Editing an antibody Fv against Thorsellia SdhE

The starting design is an antibody Fv that sits mainly on a helix and adjoining loop of the FAD assembly factor SdhE from Thorsellia. All structures and binding effects here are predicted by computation, not measured at the bench.

Target: MTTHTNDNPLTPDQRARVKWACRRGMKELDLALMPFFDYEYDDLSYDEQVDFIRLLEHPDPDLFNWLMNKGLPQDEALQATIELIQNKNKQRGAVPYA

Starting design: VH: QVQLVQSGAEVKKPGASVKVSCKVSGYSLDYYIVHWVRQAPGKGLEWMGGFEGRIRNTIYAQKFQGRVTMTEDTSTDTAYMELSSLRSEDTAVYYCATTDSGKDTFYAFDPWGQGTLVTVSS VL: QSVVTQPPSVSAAPGQKVTISCSGSSSNIGIIGVSWYQQLPGTAPKLLIYDNNKRPSGIPDRFSGSKSGTSATLGITGLQTGDEADYYCGTLDDDSVDIVFGGGTKLTVL

This is the structural model for those sequences.
């Protein structure tokens, strides 16, 4: 258990790097990842943010398959991250991406 | 030291496509984001997009989405930018430029290639 | 309108100091680091400053950078005739996730 200051929030540049990594070469992925980042990322726990960053290090075919329920990552934390993205997106519904 | 060497100048007609190459030497292409920036004669710099080799992710500038394709061949450490449906307004020098994919300042480019002039004329 | 703006030109005498401004907004310069590039005539741009005020190896300390609010400044002291070039600022626009450049500033050393 860390104190609330042990895992310093990302710097603005580091946060922008994560957002940059959310923009992919497929529209379906952009529609899933960009709104999730804009609406949910800052409210995630540190561990959830780290797992999201690790997820983004995977290529588009893997991300597409996992988010479309065409397979699962072997890593259990990444499986939880996929489910988190899907659940938050379903709860929020379609929003204008701005 | 990392060096970027680009393909030679090209002359194209409107409606054609052009594919510019950028050979990276010194390190594996997988450690870099290769950005493409163009500069029309007498004009400023315009970012077109970037390719991150480690995860094979591409981001295209919104202005070029749908007309640009960026790829990399890791066996030759060569990046490519292809621009389709060329217009006279696409006449420019096209630069590749890199940043270390692990750095926080991923939008600060060093080094740059020497540039490739693409002339689009009827 | 342009996301990031620069004056089109500046001039000063050899040995003097000049500053070049780069004006943006809260979605870019206000929260994201600024880079500066020198483009000598007929050459590719060269990185001078990154992350607002840091110099890559080989860039002399007479080149400096700073940021205040939504504006950034490149400072050049001890001007030399070899400093005549176009200067560009660059940053990331956090809203569009596009990398953006200012329009460029031509420095003339008189």
């Amino acid at each position: 258990m860390t104190t609330h200051t042990n895992d310093n929030p990302l710097t603005p540049d580091q946060r922008a790097r994560v957002k940059w990594a959310c923009r992919r070469g497929m529209k379906e992925l952009d529609l899933a990842l960009m709104p999730f980042f804009d609406y949910e990322y800052d409210d995630l726990s540190y561990d959830e943010q780290v797992d999201f960053i690790r997820l983004l290090e995977h290529p588009d075919p893997d991300l597409f398959n996992w988010l479309m329920n065409k397979g699962l990552p072997q890593d259990e934390a990444l499986q939880a991250t996929i489910e988190l993205i899907q659940n938050k997106n379903k709860q929020r519904g379609a929003v204008p991406y701005a | 030291q990392v060096q970027l060497v680009q393909s030679g100048a090209e002359v194209k007609k409107p409606g054609a496509s052009v594919k510019v190459s950028c050979k990276v030497s010194g390190y594996s292409l997988d450690y870099y984001i290769v950005h493409w920036v163009r500069q029309a004669p007498g004009k400023g710099l315009e970012w077109m997009g970037g390719f991150e080799g480690r995860i094979r992710n591409t981001i295209y500038a919104q202005k070029f989405q749908g007309r640009v394709t960026m790829t990399e061949d890791t066996s030759t450490d060569t990046a490519y930018m292809e621009l389709s449906s060329l217009r006279s307004e696409d006449t420019a020098v096209y630069y590749c430029a890199t940043t270390d994919s692990g750095k926080d300042t991923f939008y600060a480019f060093d080094p740059w290639g020497q540039g490739t002039l693409v002339t689009v004329s009827s | 309108q342009s996301v990031v703006t620069q004056p089109p030109s500046v001039s000063a005498a050899p040995g003097q100091k000049v500053t070049i401004s780069c004006s943006g907004s809260s979605s870019n310069i206000g929260i994201i680091g600024v880079s500066w590039y020198q483009q000598l005539p007929g050459t590719a741009p060269k990185l001078l400053i990154y992350d607002n005020n840091k110099r890559p190896s080989g860039i002399p300390d007479r080149f400096s950078g700073s940021k205040s609010g939504t504006s950034a400044t490149l400072g050049i002291t001890g001007l030399q005739t070899g400093d005549e070039a176009d200067y560009y600022c660059g940053t990331l626009d956090d809203d569009s996730v596009d990398i953006v450049f200012g329009g460029g500033t031509k420095l003339t050393v008189l």

Numbering runs sequentially along each chain, and residues without a chain name are the target's. Heavy-chain I33, H35, I59 and F106 and light-chain V97 surround target W20. Salt bridges join heavy-chain E52 to R17, light-chain D94 to R15, and light-chain D98 to R23.

1. Heavy-chain I59 rests on W20 and R23, heavy-chain F106 covers A16, R17 and W20, and light-chain D98 pairs with R23. Do heavy-chain I59N and F106I with light-chain D98W damage binding? They don't; predicted binding is stable, and the starting design stays. The R23 and R15 salt bridges and the A16 contact go, while the asparagine hydrogen-bonds to the R23 backbone, perhaps compensating.

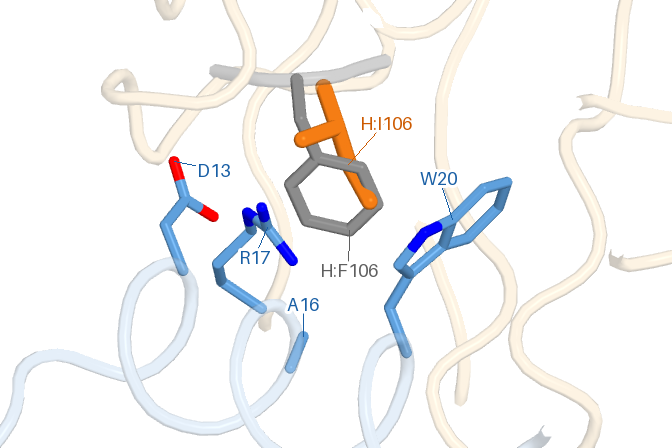
Heavy-chain F106I is shown with the old side chain gray, the new one orange, and target D13, A16, R17 and W20 blue. Each close-up shows one of several predicted models, with close polar atoms joined by dashes; the text follows the consensus of the predictions, so the two can differ.

2. Light-chain G33 bonds to D13 through its backbone, light-chain L92 grazes A16 and W20, and light-chain D95 brushes K19 and the target's tail. Could light-chain G33I, L92Y and D95S weaken the interaction? Yes, they likely weaken it, and are dropped. The isoleucine meets D13 and the tyrosine A16, but light-chain S96 and D98 release R23. The added bulk may shift their loop.

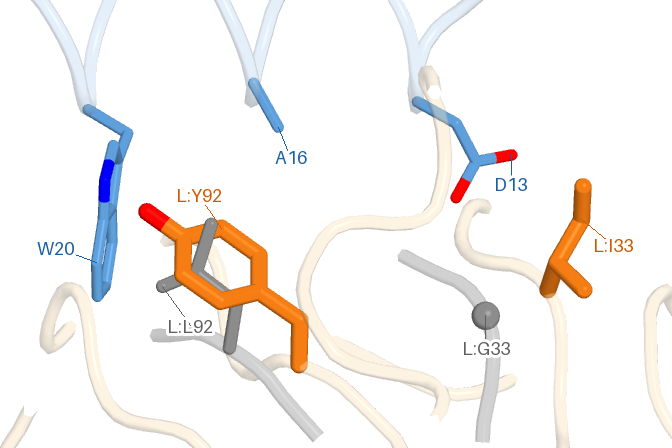
Light-chain L92Y and G33I appear with target D13, A16 and W20.

3. Light-chain G33 has only its backbone bond to D13, and light-chain V97 lies against K19 and W20. How does a variant with light-chain G33S and V97L fare? It is predicted to fare better, and becomes the best design so far. The serine adds a side-chain hydrogen bond to D13, the leucine reaches R23 and makes a backbone bond with W20, and light-chain D94 pairs with K19. Together these seem to outweigh two lost polar contacts with R23.

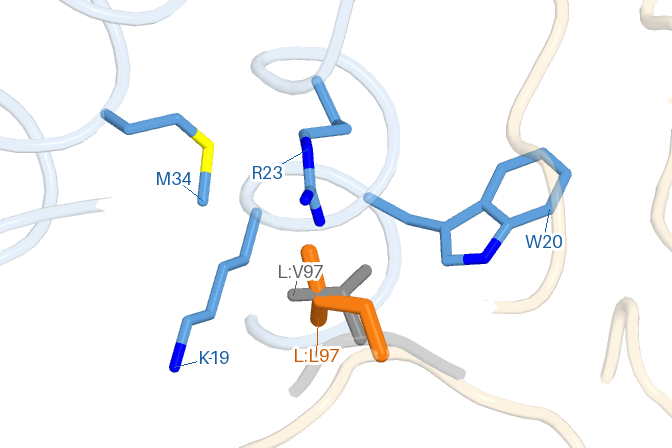
Light-chain V97L appears with target K19, W20, R23 and M34.

4. Heavy-chain G50 scarcely reaches W20, and heavy-chain R54 forms a salt bridge with E57. Where do heavy-chain G50F and R54Y land relative to the best design so far? Far below it, by prediction. The phenylalanine meets W20, but the tyrosine finds no lasting partner, heavy-chain I33 leaves W20, and heavy-chain E52 loses R17. Crowding around W20 and the broken salt bridges are both plausible causes.

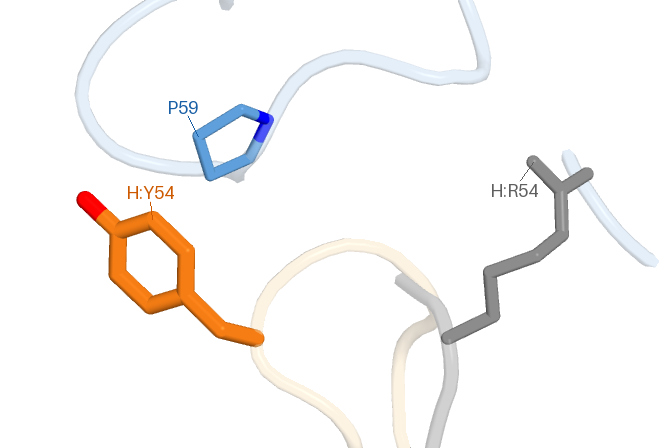
Heavy-chain R54Y appears near target P59, with the old binder laid onto the new pose.

5. Heavy-chain I33 touches W20, and heavy-chain F106 touches R17 and W20. Is binding enhanced by heavy-chain I33S and F106I? No, predicted binding is diminished. Both positions let go of W20. Since heavy-chain F106I is tolerated among other edits in trial 1, suspicion falls on the small, polar serine, or on removing two hydrophobic contacts at once.

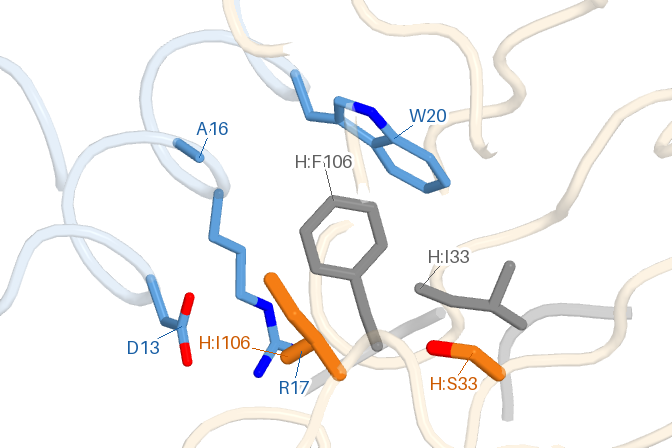
Heavy-chain F106I and I33S appear with target D13, A16, R17 and W20.

6. Heavy-chain T58 skims R23 and R24, while light-chain I31 and I32 skim P12 and D13, the latter also A16. Should heavy-chain T58A with light-chain I31L and I32L count as a gain-of-binding variant? Yes, it gains predicted binding and is carried forward. The alanine makes no steady contact, but both leucines settle on P12, and light-chain L32 also covers D13 and A16. Branching farther from the backbone probably lets leucine fit this end of the helix more closely.

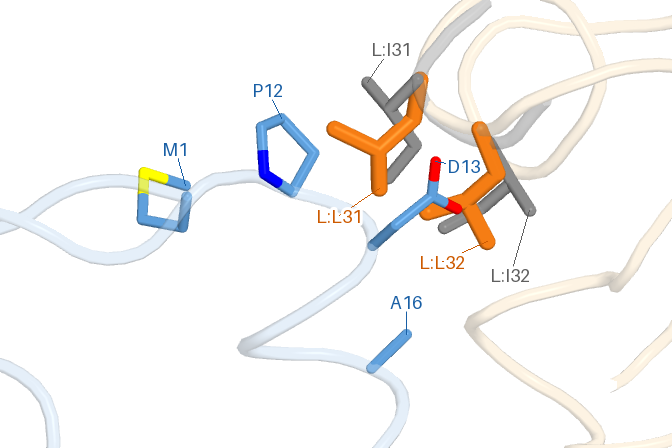
Light-chain I32L and I31L appear with target M1, P12, D13 and A16.

7. Heavy-chain F106 now covers A16, R17 and W20, and light-chain L97 lies along K19, W20 and R23. Do heavy-chain F106L and light-chain L97I damage binding? They do; modelled binding suffers. The new leucine misses A16, and the isoleucine keeps its neighbors but loses the backbone bond to W20. Both remain hydrophobic, which suggests that shape matters here.

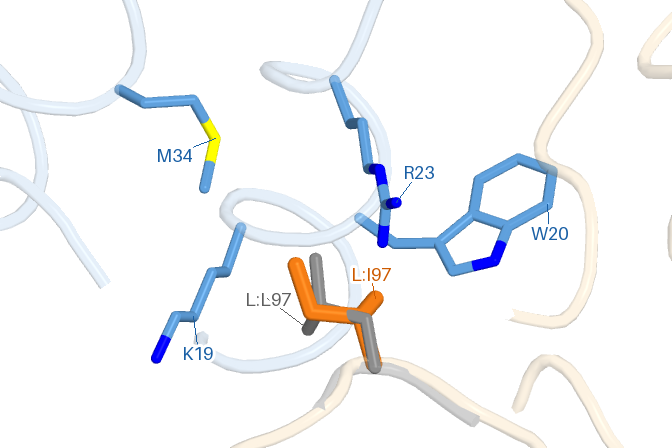
Light-chain L97I appears with target K19, W20, R23 and M34.

8. Heavy-chain G102 and K103 have no regular contact with the target. Could heavy-chain G102L and K103R weaken the interaction? Unlikely; it should stay similar, and the edits are not kept. Heavy-chain Y60 gains a backbone bond to R23, but neither new side chain engages the target, which probably explains the indifference.

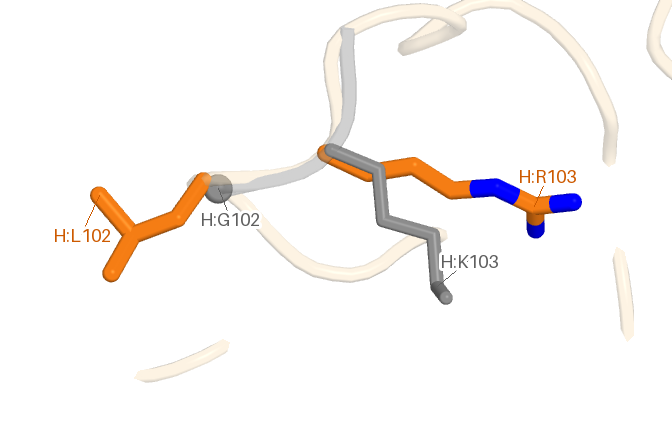
Heavy-chain G102L and K103R appear with no target residue close enough to draw.

9. Heavy-chain Y31 has no steady partner, while heavy-chain N57 bonds to the R23 backbone and leans on R24. How do heavy-chain Y31E and N57Y fare against the best design so far? About equally in the prediction, so neither is adopted. The glutamate stays unengaged, while the tyrosine hydrogen-bonds to R17 and rests on A21 and R24, apparently an even trade.

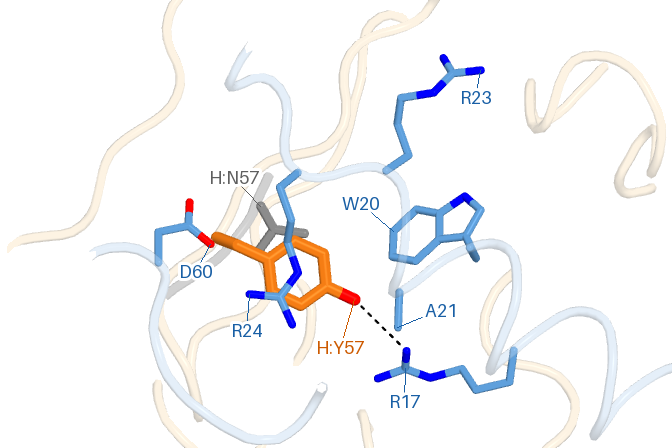
Heavy-chain N57Y appears among target residues including R17, A21, R23 and R24.

10. Light-chain L31 touches P12, light-chain L32 covers P12, D13 and A16, and light-chain D94 pairs with K19. Is binding enhanced by light-chain L31Y, L32E and D94S? No, it is predicted to be greatly diminished. The tyrosine keeps P12, but the serine loses the salt bridge and the glutamate replaces snug packing with a negative charge beside D13. Repulsion likely compounds the lost contacts.

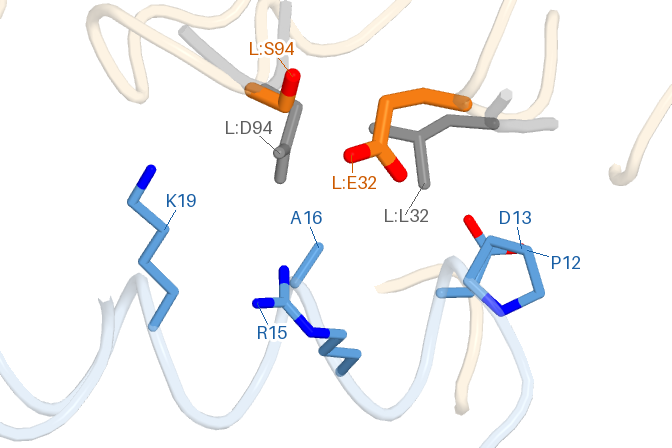
Light-chain L32E and D94S appear with target P12, D13, R15, A16 and K19.

11. Heavy-chain R54 sits near the similarly charged R17, light-chain L92 grazes A16 and W20, and light-chain S96 grazes R23. Should heavy-chain R54T with light-chain L92F and S96G be considered a gain? No, it loses predicted binding. The threonine removes the charge conflict, the phenylalanine presses on A16 and W20, and the glycine backbone bonds to R23. Yet heavy-chain N57 leaves R23 and R24, and light-chain L97 loses its bond to W20. These mixed changes offer no clear explanation.

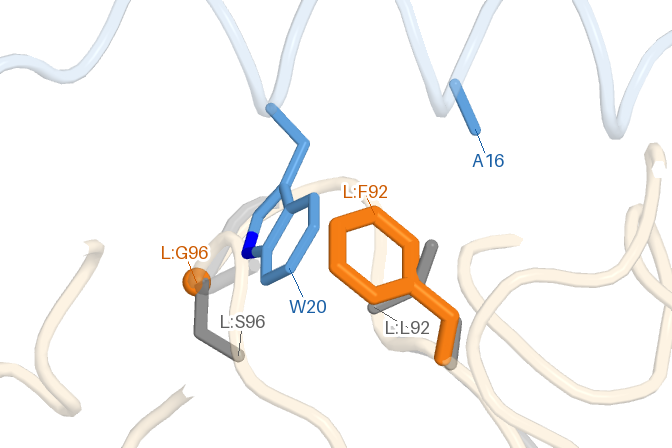
Light-chain L92F and S96G appear with target A16 and W20.

12. Neither heavy-chain Y31 nor heavy-chain Y32 holds on to the target. Do heavy-chain Y31E and Y32F make a gain-of-binding variant? No, the computed effect is neutral, and they are set aside. Both new residues stay unengaged. The backbone bond from light-chain L97 to W20 disappears here too, so that bond alone probably explains little in trials 7 and 11.

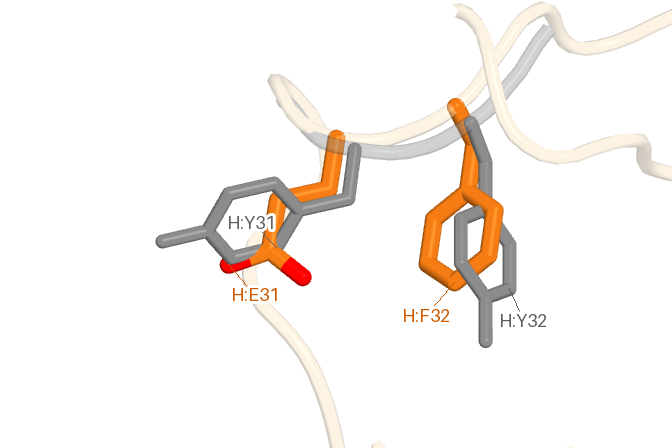
Heavy-chain Y31E and Y32F appear with no target residue near enough to draw.

13. Heavy-chain I33 touches W20, heavy-chain F106 spans A16, R17 and W20, and heavy-chain Y107 hydrogen-bonds to D13. Do heavy-chain I33P, F106L and Y107N damage binding? They do; binding is expected to suffer. The proline loses W20, the leucine A16, and the asparagine D13. Each replacement may simply have too little reach, though their shares cannot be separated.

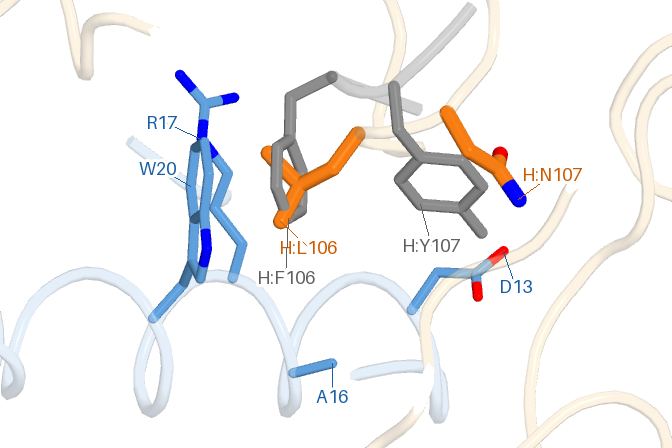
Heavy-chain F106L and Y107N appear with target D13, A16, R17 and W20.

14. Heavy-chain D104 touches and hydrogen-bonds to Q14, and light-chain L32 covers P12, D13 and A16. Could heavy-chain D104R and light-chain L32K weaken the interaction? Yes, they are predicted to weaken it severely. The variant cannot be placed reliably on the target, so its contacts are unknown. Extra positive charge may suit a helix bearing R15, R17 and K19 poorly, and the leucine's packing may be missed.

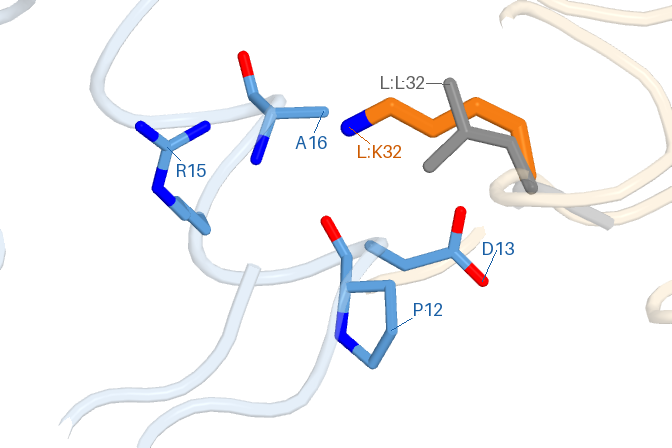
Light-chain L32K appears with target P12, D13, R15 and A16, with the variant laid onto the earlier design's pose.

15. Heavy-chain N57 holds R23 and R24, heavy-chain D104 bonds to Q14, and light-chain D94 pairs with K19. How do heavy-chain N57Q and D104H with light-chain D94Y fare? Far worse, according to the prediction. Again no trustworthy arrangement emerges. Removing two acidic residues that face a basic helix is a possible cause, but there are no contacts to confirm it.

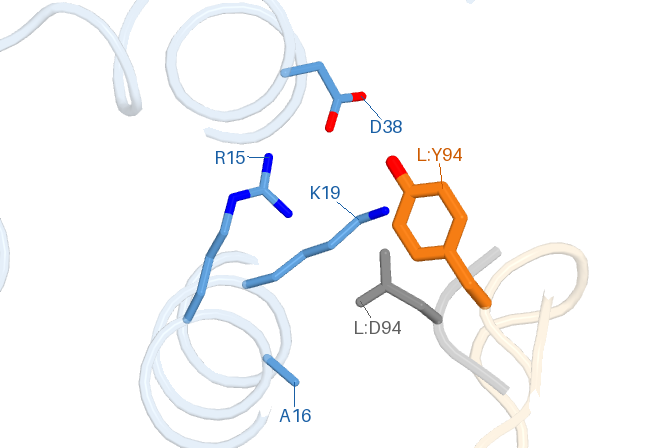
Light-chain D94Y appears with target R15, A16, K19 and D38, with the variant laid onto the earlier design's pose.

16. Heavy-chain S101 bonds to R17 through its backbone, light-chain L32 covers P12, D13 and A16, and light-chain S33 hydrogen-bonds to D13. Where does heavy-chain S101A with light-chain L32N and S33R land? Far below the best design so far in predicted binding. The alanine keeps the backbone bond and the arginine forms a salt bridge with D13, but the asparagine only brushes A16 and heavy-chain Y107 loses D13. The new charge pair apparently cannot repay the lost packing and hydrogen bonds.

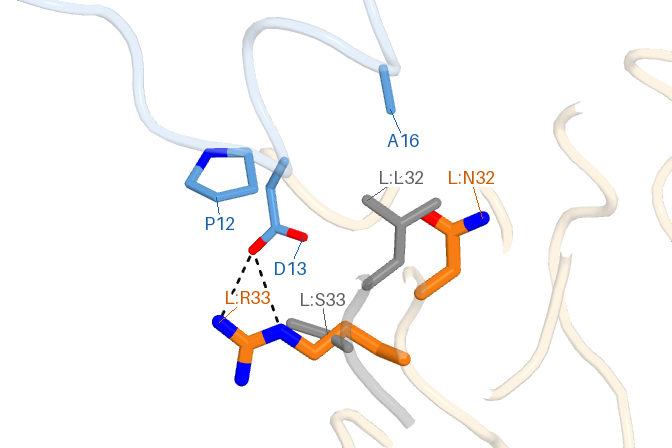
Light-chain L32N and S33R appear with target P12, D13 and A16.

The best design overall comes from trial 6 and carries heavy-chain T58A with light-chain I31L, I32L, G33S and V97L. It is predicted to bind far better than the starting design, with moderate confidence in the modelled interface.

Final design: VH: QVQLVQSGAEVKKPGASVKVSCKVSGYSLDYYIVHWVRQAPGKGLEWMGGFEGRIRNAIYAQKFQGRVTMTEDTSTDTAYMELSSLRSEDTAVYYCATTDSGKDTFYAFDPWGQGTLVTVSS VL: QSVVTQPPSVSAAPGQKVTISCSGSSSNIGLLSVSWYQQLPGTAPKLLIYDNNKRPSGIPDRFSGSKSGTSATLGITGLQTGDEADYYCGTLDDDSLDIVFGGGTKLTVL

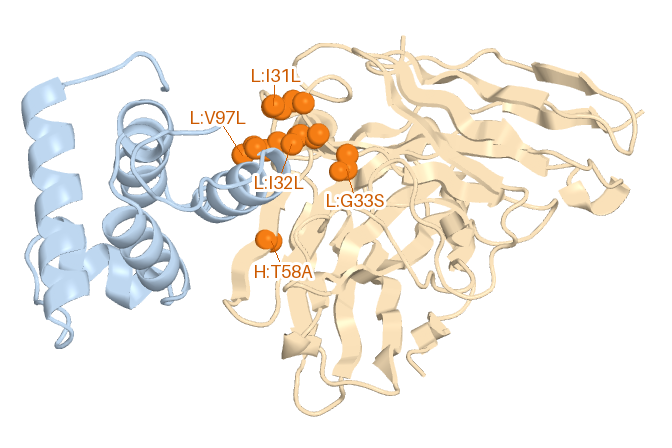
The whole final complex shows the target in pale blue, the binder in pale orange, and side chains that differ from the start as orange spheres.

What, then, does this target want? The predictions favor a fitted hydrophobic pocket around W20, built from heavy-chain I33, H35, W47, I59 and F106 and light-chain L97. Over P12, D13 and A16, they favor leucines at light-chain 31 and 32, beside a small hydrogen-bond donor at light-chain 33 and tyrosine at heavy-chain 107. They also favor acidic partners along the helix: heavy-chain E52 for R17, heavy-chain D104 for Q14, and light-chain D94 for K19. Heavy-chain 31, 32, 102 and 103 tolerate the edits tried, and a salt bridge to R23 seems dispensable.

Because every trial combines edits, blame for any single one remains an inference. Still, the predictions argue against polar or charged residues at light-chain 32, removing those acidic partners, shrinking heavy-chain I33, and putting aromatic rings at heavy-chain 50 or light-chain 92.